# Reading an antibody interface through its mutants

The target was the putative pre-16S rRNA nuclease of Bacteroides fragilis: MSRIVAIDYGRKRTGIAVSDTMQIIANGLTTVPTHELLDFITNYVKQESVERIIIGLPKQMNNEVSENMKNIEPFVRSLKKRLPDMPVEYVDERFTSVLAHRTMLEAGLKKKDRQNKALVDEISATIILQSYLETKRL

The starting binder was an antibody Fv: VH: QVQLVQSGAEVKKPGSSVKVSCKASGGSLRNQLISWVRQAPGQGLEWMGGIASMFGYTNYAQKFQGRVTITADESTSTAYMELSSLRSEDTAVYYCARAIGFLPTLGFQYWGRGTLVTVSS VL: DIQMTQSPSTLSASVGDRVTITCRASEGIYNGLAWYQQKPGKAPKLLIYKASNLESGVPSRFSGSRSGTEFTLTISSLQPDDFATYYCQQNYNLPFTFGGGTKVEIK

Backbone model:
């Protein structure tokens, strides 16, 4: 098996998580300025064995796509142009992700870490990826 | 204030099993990654495996696969590590440790005091 | 498994010395490395995560750095409280693995 990369796309900052090569556990990789994201992902995939890229889809409870989707679609088009053989998948995070994010942030982060926006973004990407890995096993 | 309280020291005979407990006080196991790390006398640290009950996964180091079982009881906020077919080489201090937010990349911030398991005839 | 080669295994130093401990990973681990301090009879204590981030409550004389697969823990001015054994651990890929440890002794 090879790694899965998860992207929690943000307007200014984007959190990135990766799995181990056996796809058992998600782990935070880094947070990058969103304008550097395409180059970062392209370079990472050249150096590491990556099977799939997943991107969190921040739908509202009524299935309406968020305003952030306007920014995600051009990024995904550019990504597929650079990496035409790389599967890119949107994942719905409404139920499991919302509960997991809140529980982990409220229970797991010290005050200093909760104020570190880059760390929080990285944790969000990790939660998206771990939820995906668990769903894939079912 | 999260604390990890481990069960007391044990003396075991070769061929038997030991089950060490690790109780998380001040929080739920559901939002924790609990790992087990052992240290033989005068030796370094050795990662054995871990459990993240919120995501329903366990994983073990290859060296211990087949001999170690890691479980959790969420109603009592207690994780367990059971090591079977004990040998004298299994004499060690066994630690439980916690990674905040299910994120091993943040390291293990909290450790139990350790449980000495002595395997002798 | 990713092997972590830690050096030196033992180091003698005086209070005030600059101390450097090195870990090399057998393959790329990005910044997925933690440093721990352990005193006799005690559990390990996290010092640094993600190669260079100082854990809360750890003195600023401790720092970590990365160059490729080589990672360094530095104590800028050794204090009496710093005589201990230090371990690196990679947490980038399963199974998570520790370095062999570095015992820092008083000269």
């Amino acid at each position: 098996m090879s790694r899965i990369v998860a992207i929690d796309y943000g307007r200014k900052r984007t959190g990135i998580a990766v799995s181990d090569t056996m796809q058992i556990i998600a782990n935070g990789l880094t947070t990058v300025p969103t304008h550097e994201l395409l180059d970062f992902i392209t370079n990472y995939v050249k150096q590491e064995s990556v099977e799939r890229i997943i991107i969190g889809l921040p739908k509202q409870m009524n299935n309406e796509v968020s305003e952030n989707m306007k920014n995600i679609e051009p990024f995904v088009r550019s990504l597929k142009k650079r990496l035409p053989d790389m599967p890119v998948e949107y994942v719905d995070e409404r139920f499991t992700s919302v509960l997991a994010h809140r529980t982990m942030l409220e229970a797991g982060l010290k005050k200093k870490d909760r104020q570190n926006k880059a760390l929080v973004d990285e944790i969000s990407a990790t939660i998206i990826l771990q939820s995906y890995l668990e769903t894939k096993r079912l | 204030q999260v604390q990890l309280v481990q069960s007391g020291a044990e003396v075991k005979k070769p061929g038997s099993s030991v089950k060490v407990s690790c109780k998380a006080s001040g929080g739920s196991l559901r939002n924790q990654l609990i790992s087990w790390v052992r240290q033989a006398p005068g030796q370094g640290l050795e990662w054995m495996g871990g459990i993240a009950s919120m995501f329903g996964y366990t994983n073990y180091a290859q060296k211990f696969q087949g001999r170690v079982t890691i479980t959790a009881d969420e109603s009592t906020s207690t994780a367990y590590m059971e090591l079977s077919s004990l040998r004298s080489e299994d004499t060690a201090v066994y630690y439980c440790a916690r990674a905040i937010g299910f994120l091993p990349t943040l390291g293990f911030q909290y450790w139990g005091r350790g449980t000495l398991v002595t395997v002798s005839s | 498994d990713i092997q972590m080669t830690q050096s030196p295994s033992t180091l003698s130093a005086s209070v005030g010395d600059r101390v450097t401990i090195t870990c090399r990973a057998s393959e790329g681990i990005y910044n997925g490395l933690a440093w721990y301090q352990q005193k006799p009879g005690k559990a390990p204590k996290l010092l640094i995560y993600k190669a260079s981030n100082l854990e809360s409550g750890v003195p600023s004389r401790f720092s970590g750095s990365r160059s490729g697969t080589e990672f360094t823990l530095t104590i800028s001015s050794l204090q009496p409280d710093d005589f201990a054994t230090y371990y690196c651990q990679q947490n980038y890929n399963l199974p998570f693995t520790f370095g062999g440890g570095t015992k820092v002794e008083i000269k």

The site spanned target loop residues D20 to I25, strand residues R3, N27 and L29, and a helical surface from L119 to E134. Antibody residues are marked VH or VL, and numbering is sequential along each chain. All structures and outcomes were computed, with no experimental confirmation.

## 1. VH F102L

With VH F102L, the antibody was predicted to bind much as before. Phenylalanine and leucine at this CDR-H3 position both only grazed target A26, so the ring apparently had little to lose. The starting sequence remained the working design.

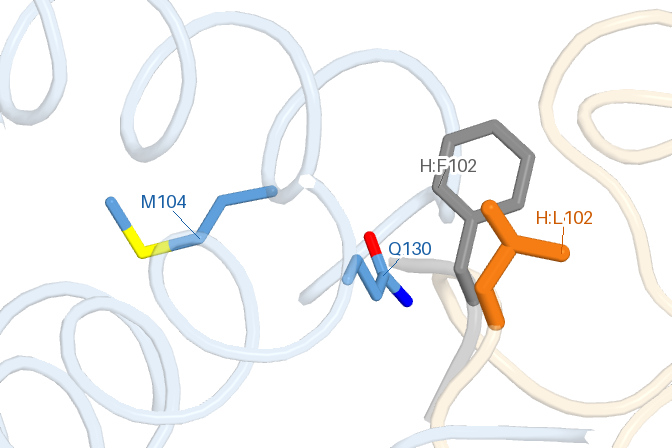
VH F102L near target M104 and Q130, with the old side chain gray, the new one orange and target residues blue. These views use one predicted model apiece and draw its polar contacts as dashes; the text counts only contacts that most of the models share.

## 2. VH L103F

Modelled binding by VH L103F resembled that of the working design, which was retained. This CDR-H3 leucine lay against target I123 and T126. Phenylalanine kept T126 but exchanged I123 for target L105, plausibly an even hydrophobic trade.

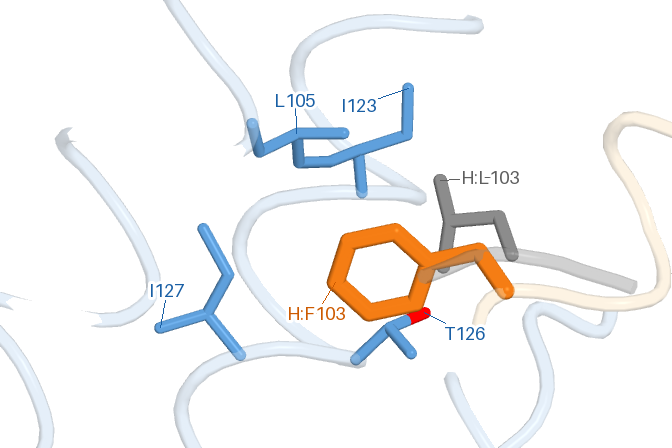
VH L103F with target L105, I123, T126 and I127.

## 3. VL K50Y

VL K50Y was expected to compromise binding severely. The CDR-L2 lysine had formed a salt bridge with target E122, which neutral tyrosine could not replace. Losing that charge pair was a likely cause, although the mutant could not be placed reliably.

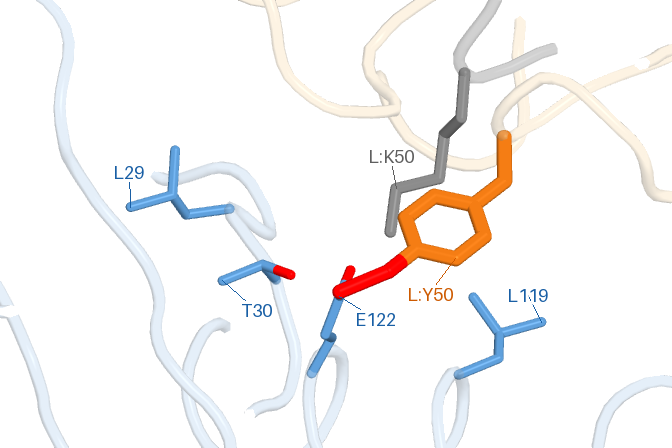
VL K50Y with target L29, T30, L119 and E122.

## 4. VH P104F

Predicted affinity for VH P104F stayed about the same. Like the CDR-H3 proline, phenylalanine rested on target I25 and N27. It added a backbone hydrogen bond to N27, but without evident benefit, and proline was kept.

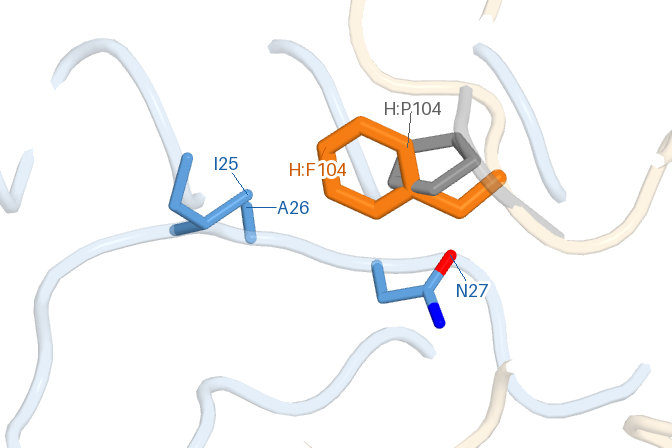
VH P104F with target I25, A26 and N27.

## 5. VH F55Y

The VH F55Y mutant was computed to bind about as before and was not adopted. The CDR-H2 phenylalanine had packed against target Q130 and E134. Tyrosine added a hydrogen bond to E134, perhaps offset by lost packing on Q130 and, elsewhere, on target I24 and I25.

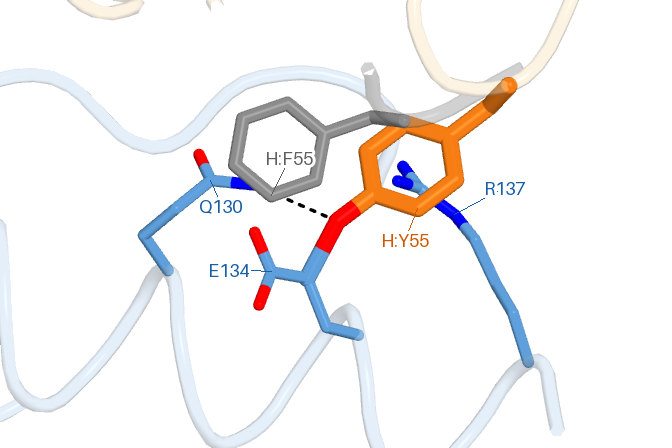
VH F55Y with target Q130, E134 and R137, the old binder overlaid on the new pose.

## 6. VL N93R

Predicted binding by VL N93R trailed far behind the working design. The CDR-L3 asparagine had sat against target D20 and hydrogen-bonded to the T21 backbone. Arginine may have been too long for this close polar fit, but there was no dependable pose to inspect.

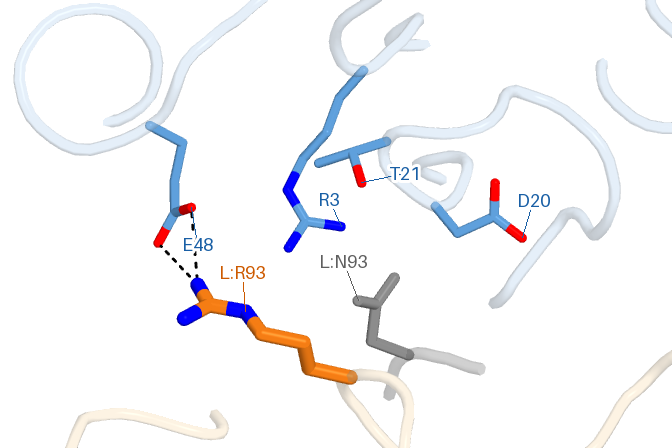
VL N93R with target R3, D20, T21 and E48.

## 7. VL Y92D

VL Y92D was expected to improve binding and entered the working design. The CDR-L3 tyrosine had leaned on target R3 and hydrogen-bonded to target Y44. Aspartate instead formed a salt bridge with R3, while VL K50 gained a hydrogen bond to the target L29 backbone and VL N93 to target T21. Complementary charge, reduced bulk or both could have helped.

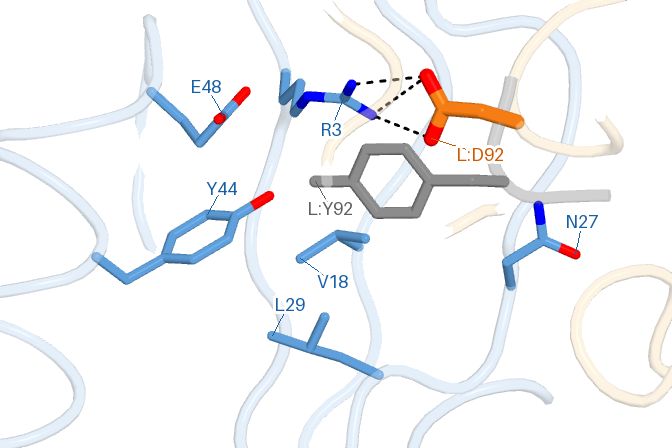
VL Y92D with target R3, V18, N27, L29 and Y44.

## 8. VL N93V

Predicted affinity for VL N93V fell sharply. Asparagine had hydrogen-bonded to the backbone and side chain of target T21, whereas valine merely brushed target R3, D20 and T21. With both a long charged residue and a small nonpolar one faring poorly, the position seemed to need a compact hydrogen-bonding group.

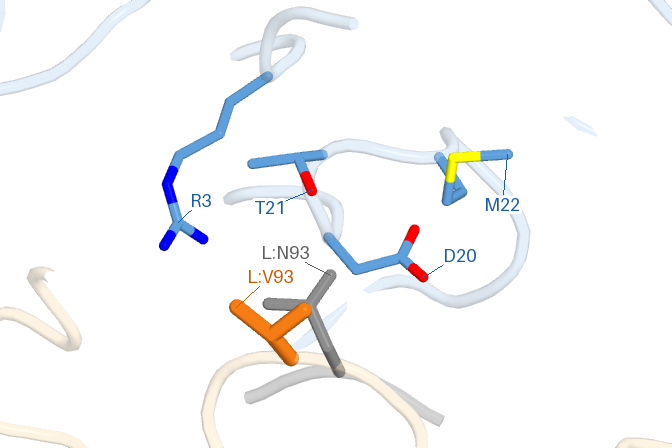
VL N93V with target R3, D20, T21 and M22.

## 9. VH L103E

With VH L103E, the antibody was predicted to bind far more loosely. Leucine had covered target I123 and T126, where burying a carboxylate near target E122 would probably be costly. The mutant's pose was too uncertain to confirm this.

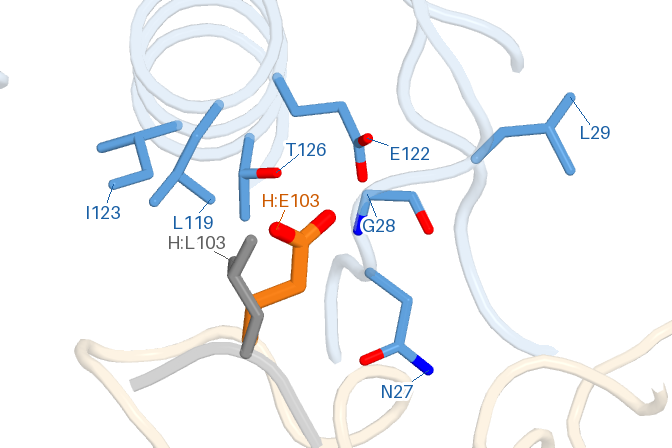
VH L103E overlaid on the earlier design's pose, with target L119, E122, I123 and T126.

## 10. VL D92L

Computed binding by VL D92L was close to that of the working design. Leucine gave up the salt bridge with target R3 and settled against target V18 and N27. Negative charge therefore seemed dispensable, with hydrophobic packing and shifts in neighbouring contacts perhaps compensating. Aspartate was retained.

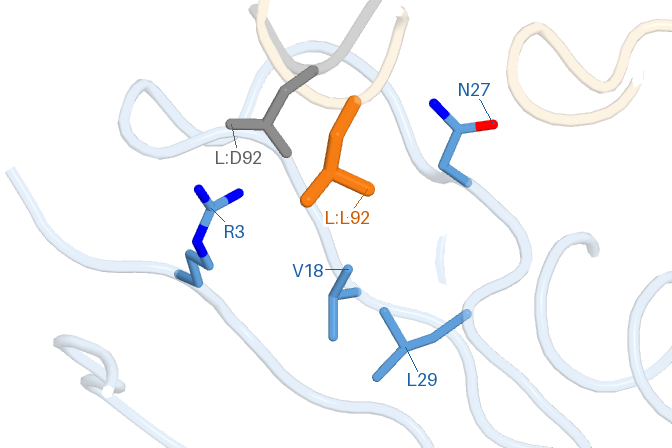
VL D92L with target R3, V18, N27 and L29.

## 11. VL Y30F

VL Y30F was expected to strengthen binding and joined VL Y92D in the working design. The CDR-L1 tyrosine had contacted target L29, Y44 and E48, whereas phenylalanine nestled against target L29, T30 and F40. Removing the hydroxyl plausibly let the ring occupy a more hydrophobic spot. VL D92 also gained a backbone hydrogen bond to target R3.

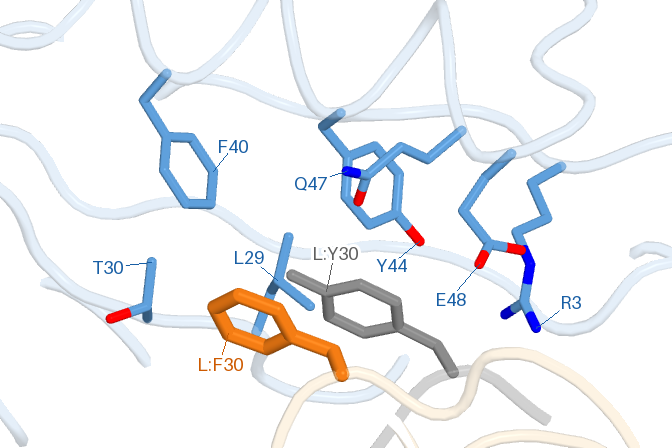
VL Y30F with target L29, T30, F40, Y44 and E48.

## 12. VL G32L

Predicted affinity for VL G32L went down. This CDR-L1 glycine had no consistent target contact, and leucine only skimmed target G28 and L29. The contacts did not explain the loss, though the loop may have needed glycine's small size or flexibility.

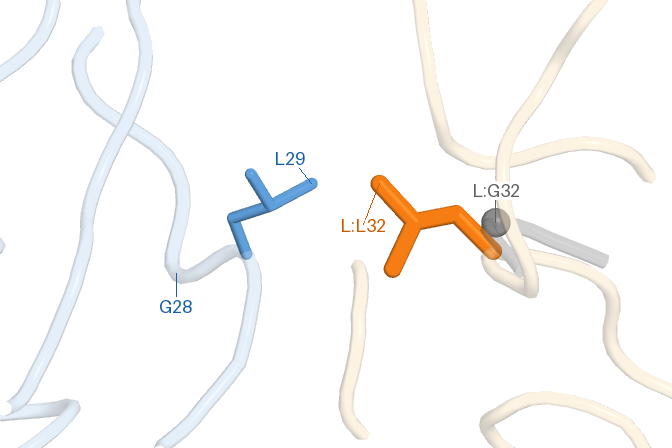
VL G32L with target G28 and L29.

## 13. VH L103F

Introduced into the updated working design, VH L103F was predicted to loosen binding greatly. Phenylalanine kept leucine's contacts with target I123 and T126 and added target L105. However, VH F102 left target T103 and T126 for Q130, and VH T105 lost its packing on target G28. The larger ring, tolerated earlier, apparently disturbed the way CDR-H3 now sat.

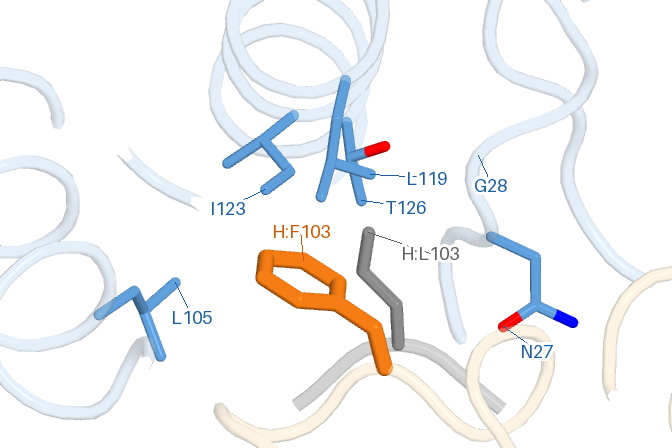
VH L103F with target G28, L105, I123 and T126.

## 14. VH T105G

Modelled binding by VH T105G trailed that of the working design. Glycine preserved this CDR-H3 position's backbone hydrogen bond to target N27 but lacked threonine's packing against target N27 and G28. The side chain thus appeared to contribute, possibly also by restraining the loop.

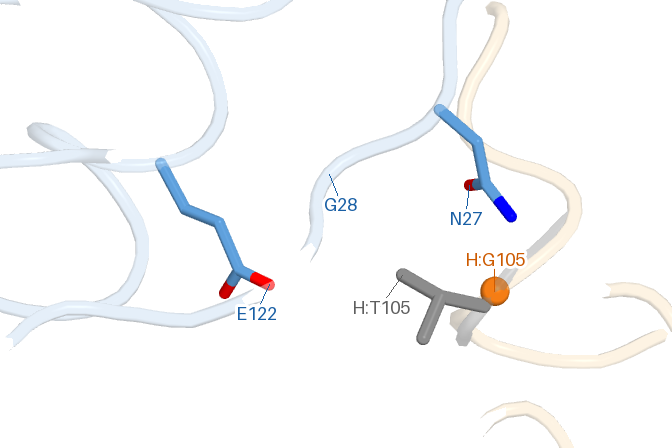
VH T105G with target N27, G28 and E122.

## 15. VL F30S

VL F30S was expected to weaken binding. Serine lost the ring's contacts with target L29, T30 and F40 and scarcely reached target R3 and E48. It was probably too small and polar to cover that patch.

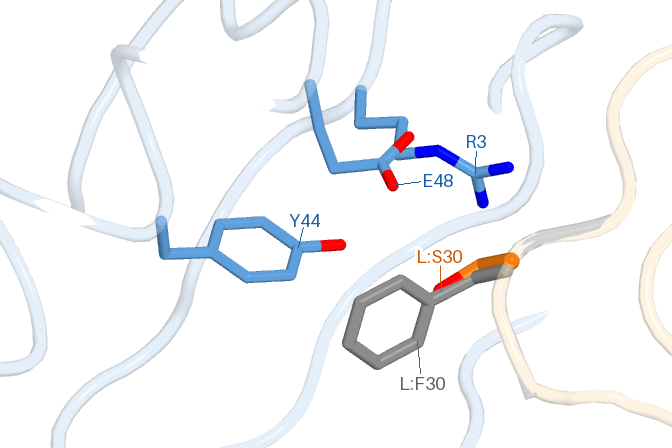
VL F30S with target R3, Y44 and E48, the old binder overlaid on the new pose.

## 16. VL F30L

Predicted affinity for VL F30L dropped. Leucine lay against target R3 and E48 instead of L29, T30 and F40, and VL D92 lost its backbone hydrogen bond to R3. Hydrophobicity alone seemed insufficient, suggesting that the flat ring's shape mattered.

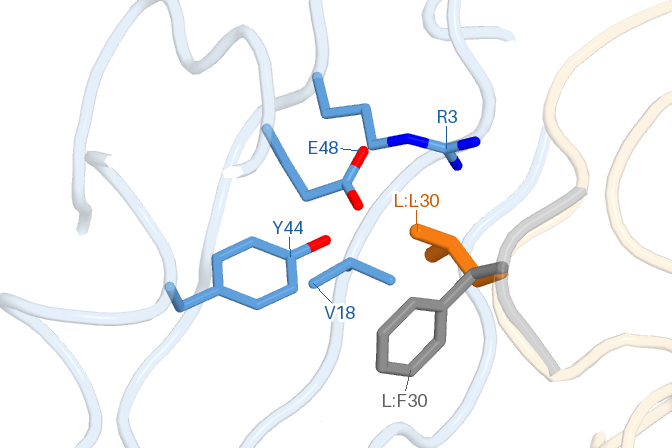
VL F30L with target R3, V18, Y44 and E48.

## The final design and its lessons

The best design overall carried VL Y92D and VL Y30F: VH: QVQLVQSGAEVKKPGSSVKVSCKASGGSLRNQLISWVRQAPGQGLEWMGGIASMFGYTNYAQKFQGRVTITADESTSTAYMELSSLRSEDTAVYYCARAIGFLPTLGFQYWGRGTLVTVSS VL: DIQMTQSPSTLSASVGDRVTITCRASEGIFNGLAWYQQKPGKAPKLLIYKASNLESGVPSRFSGSRSGTEFTLTISSLQPDDFATYYCQQNDNLPFTFGGGTKVEIK

It was predicted to bind far better than the starting antibody, with moderate confidence in the modelled interface.

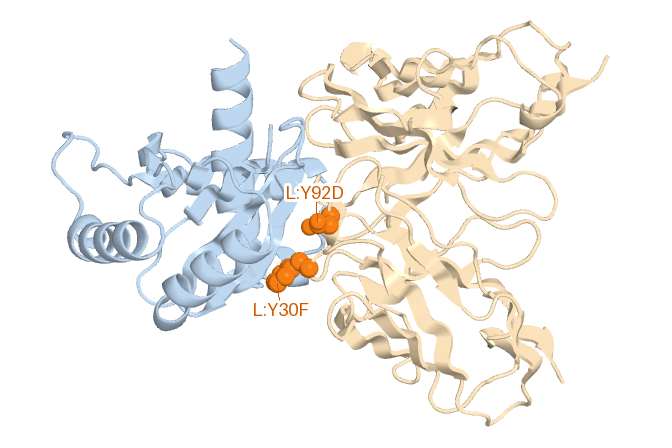
The final complex, with the target pale blue, the binder pale orange and the side chains introduced by VL Y30F and VL Y92D as orange spheres.

In VL, the predictions favored phenylalanine at 30 against target L29, T30 and F40, lysine at 50 opposite target E122, and asparagine at 93 to hydrogen-bond with target T21. VL 92 suited aspartate paired with target R3, though leucine did about as well. In VH, they favored leucine at 103 on target I123 and T126, and threonine at 105 against target N27 and G28.

VH F55Y, F102L and P104F were tolerated, but were tried only in the starting design. The predictions argued against replacing the polar partners at VL 50 and 93, removing the ring at VL 30 or the side chain at VH 105, and adding bulk at VL 32. At VH 103 they disfavored negative charge and, once both VL mutations were present, a larger aromatic ring.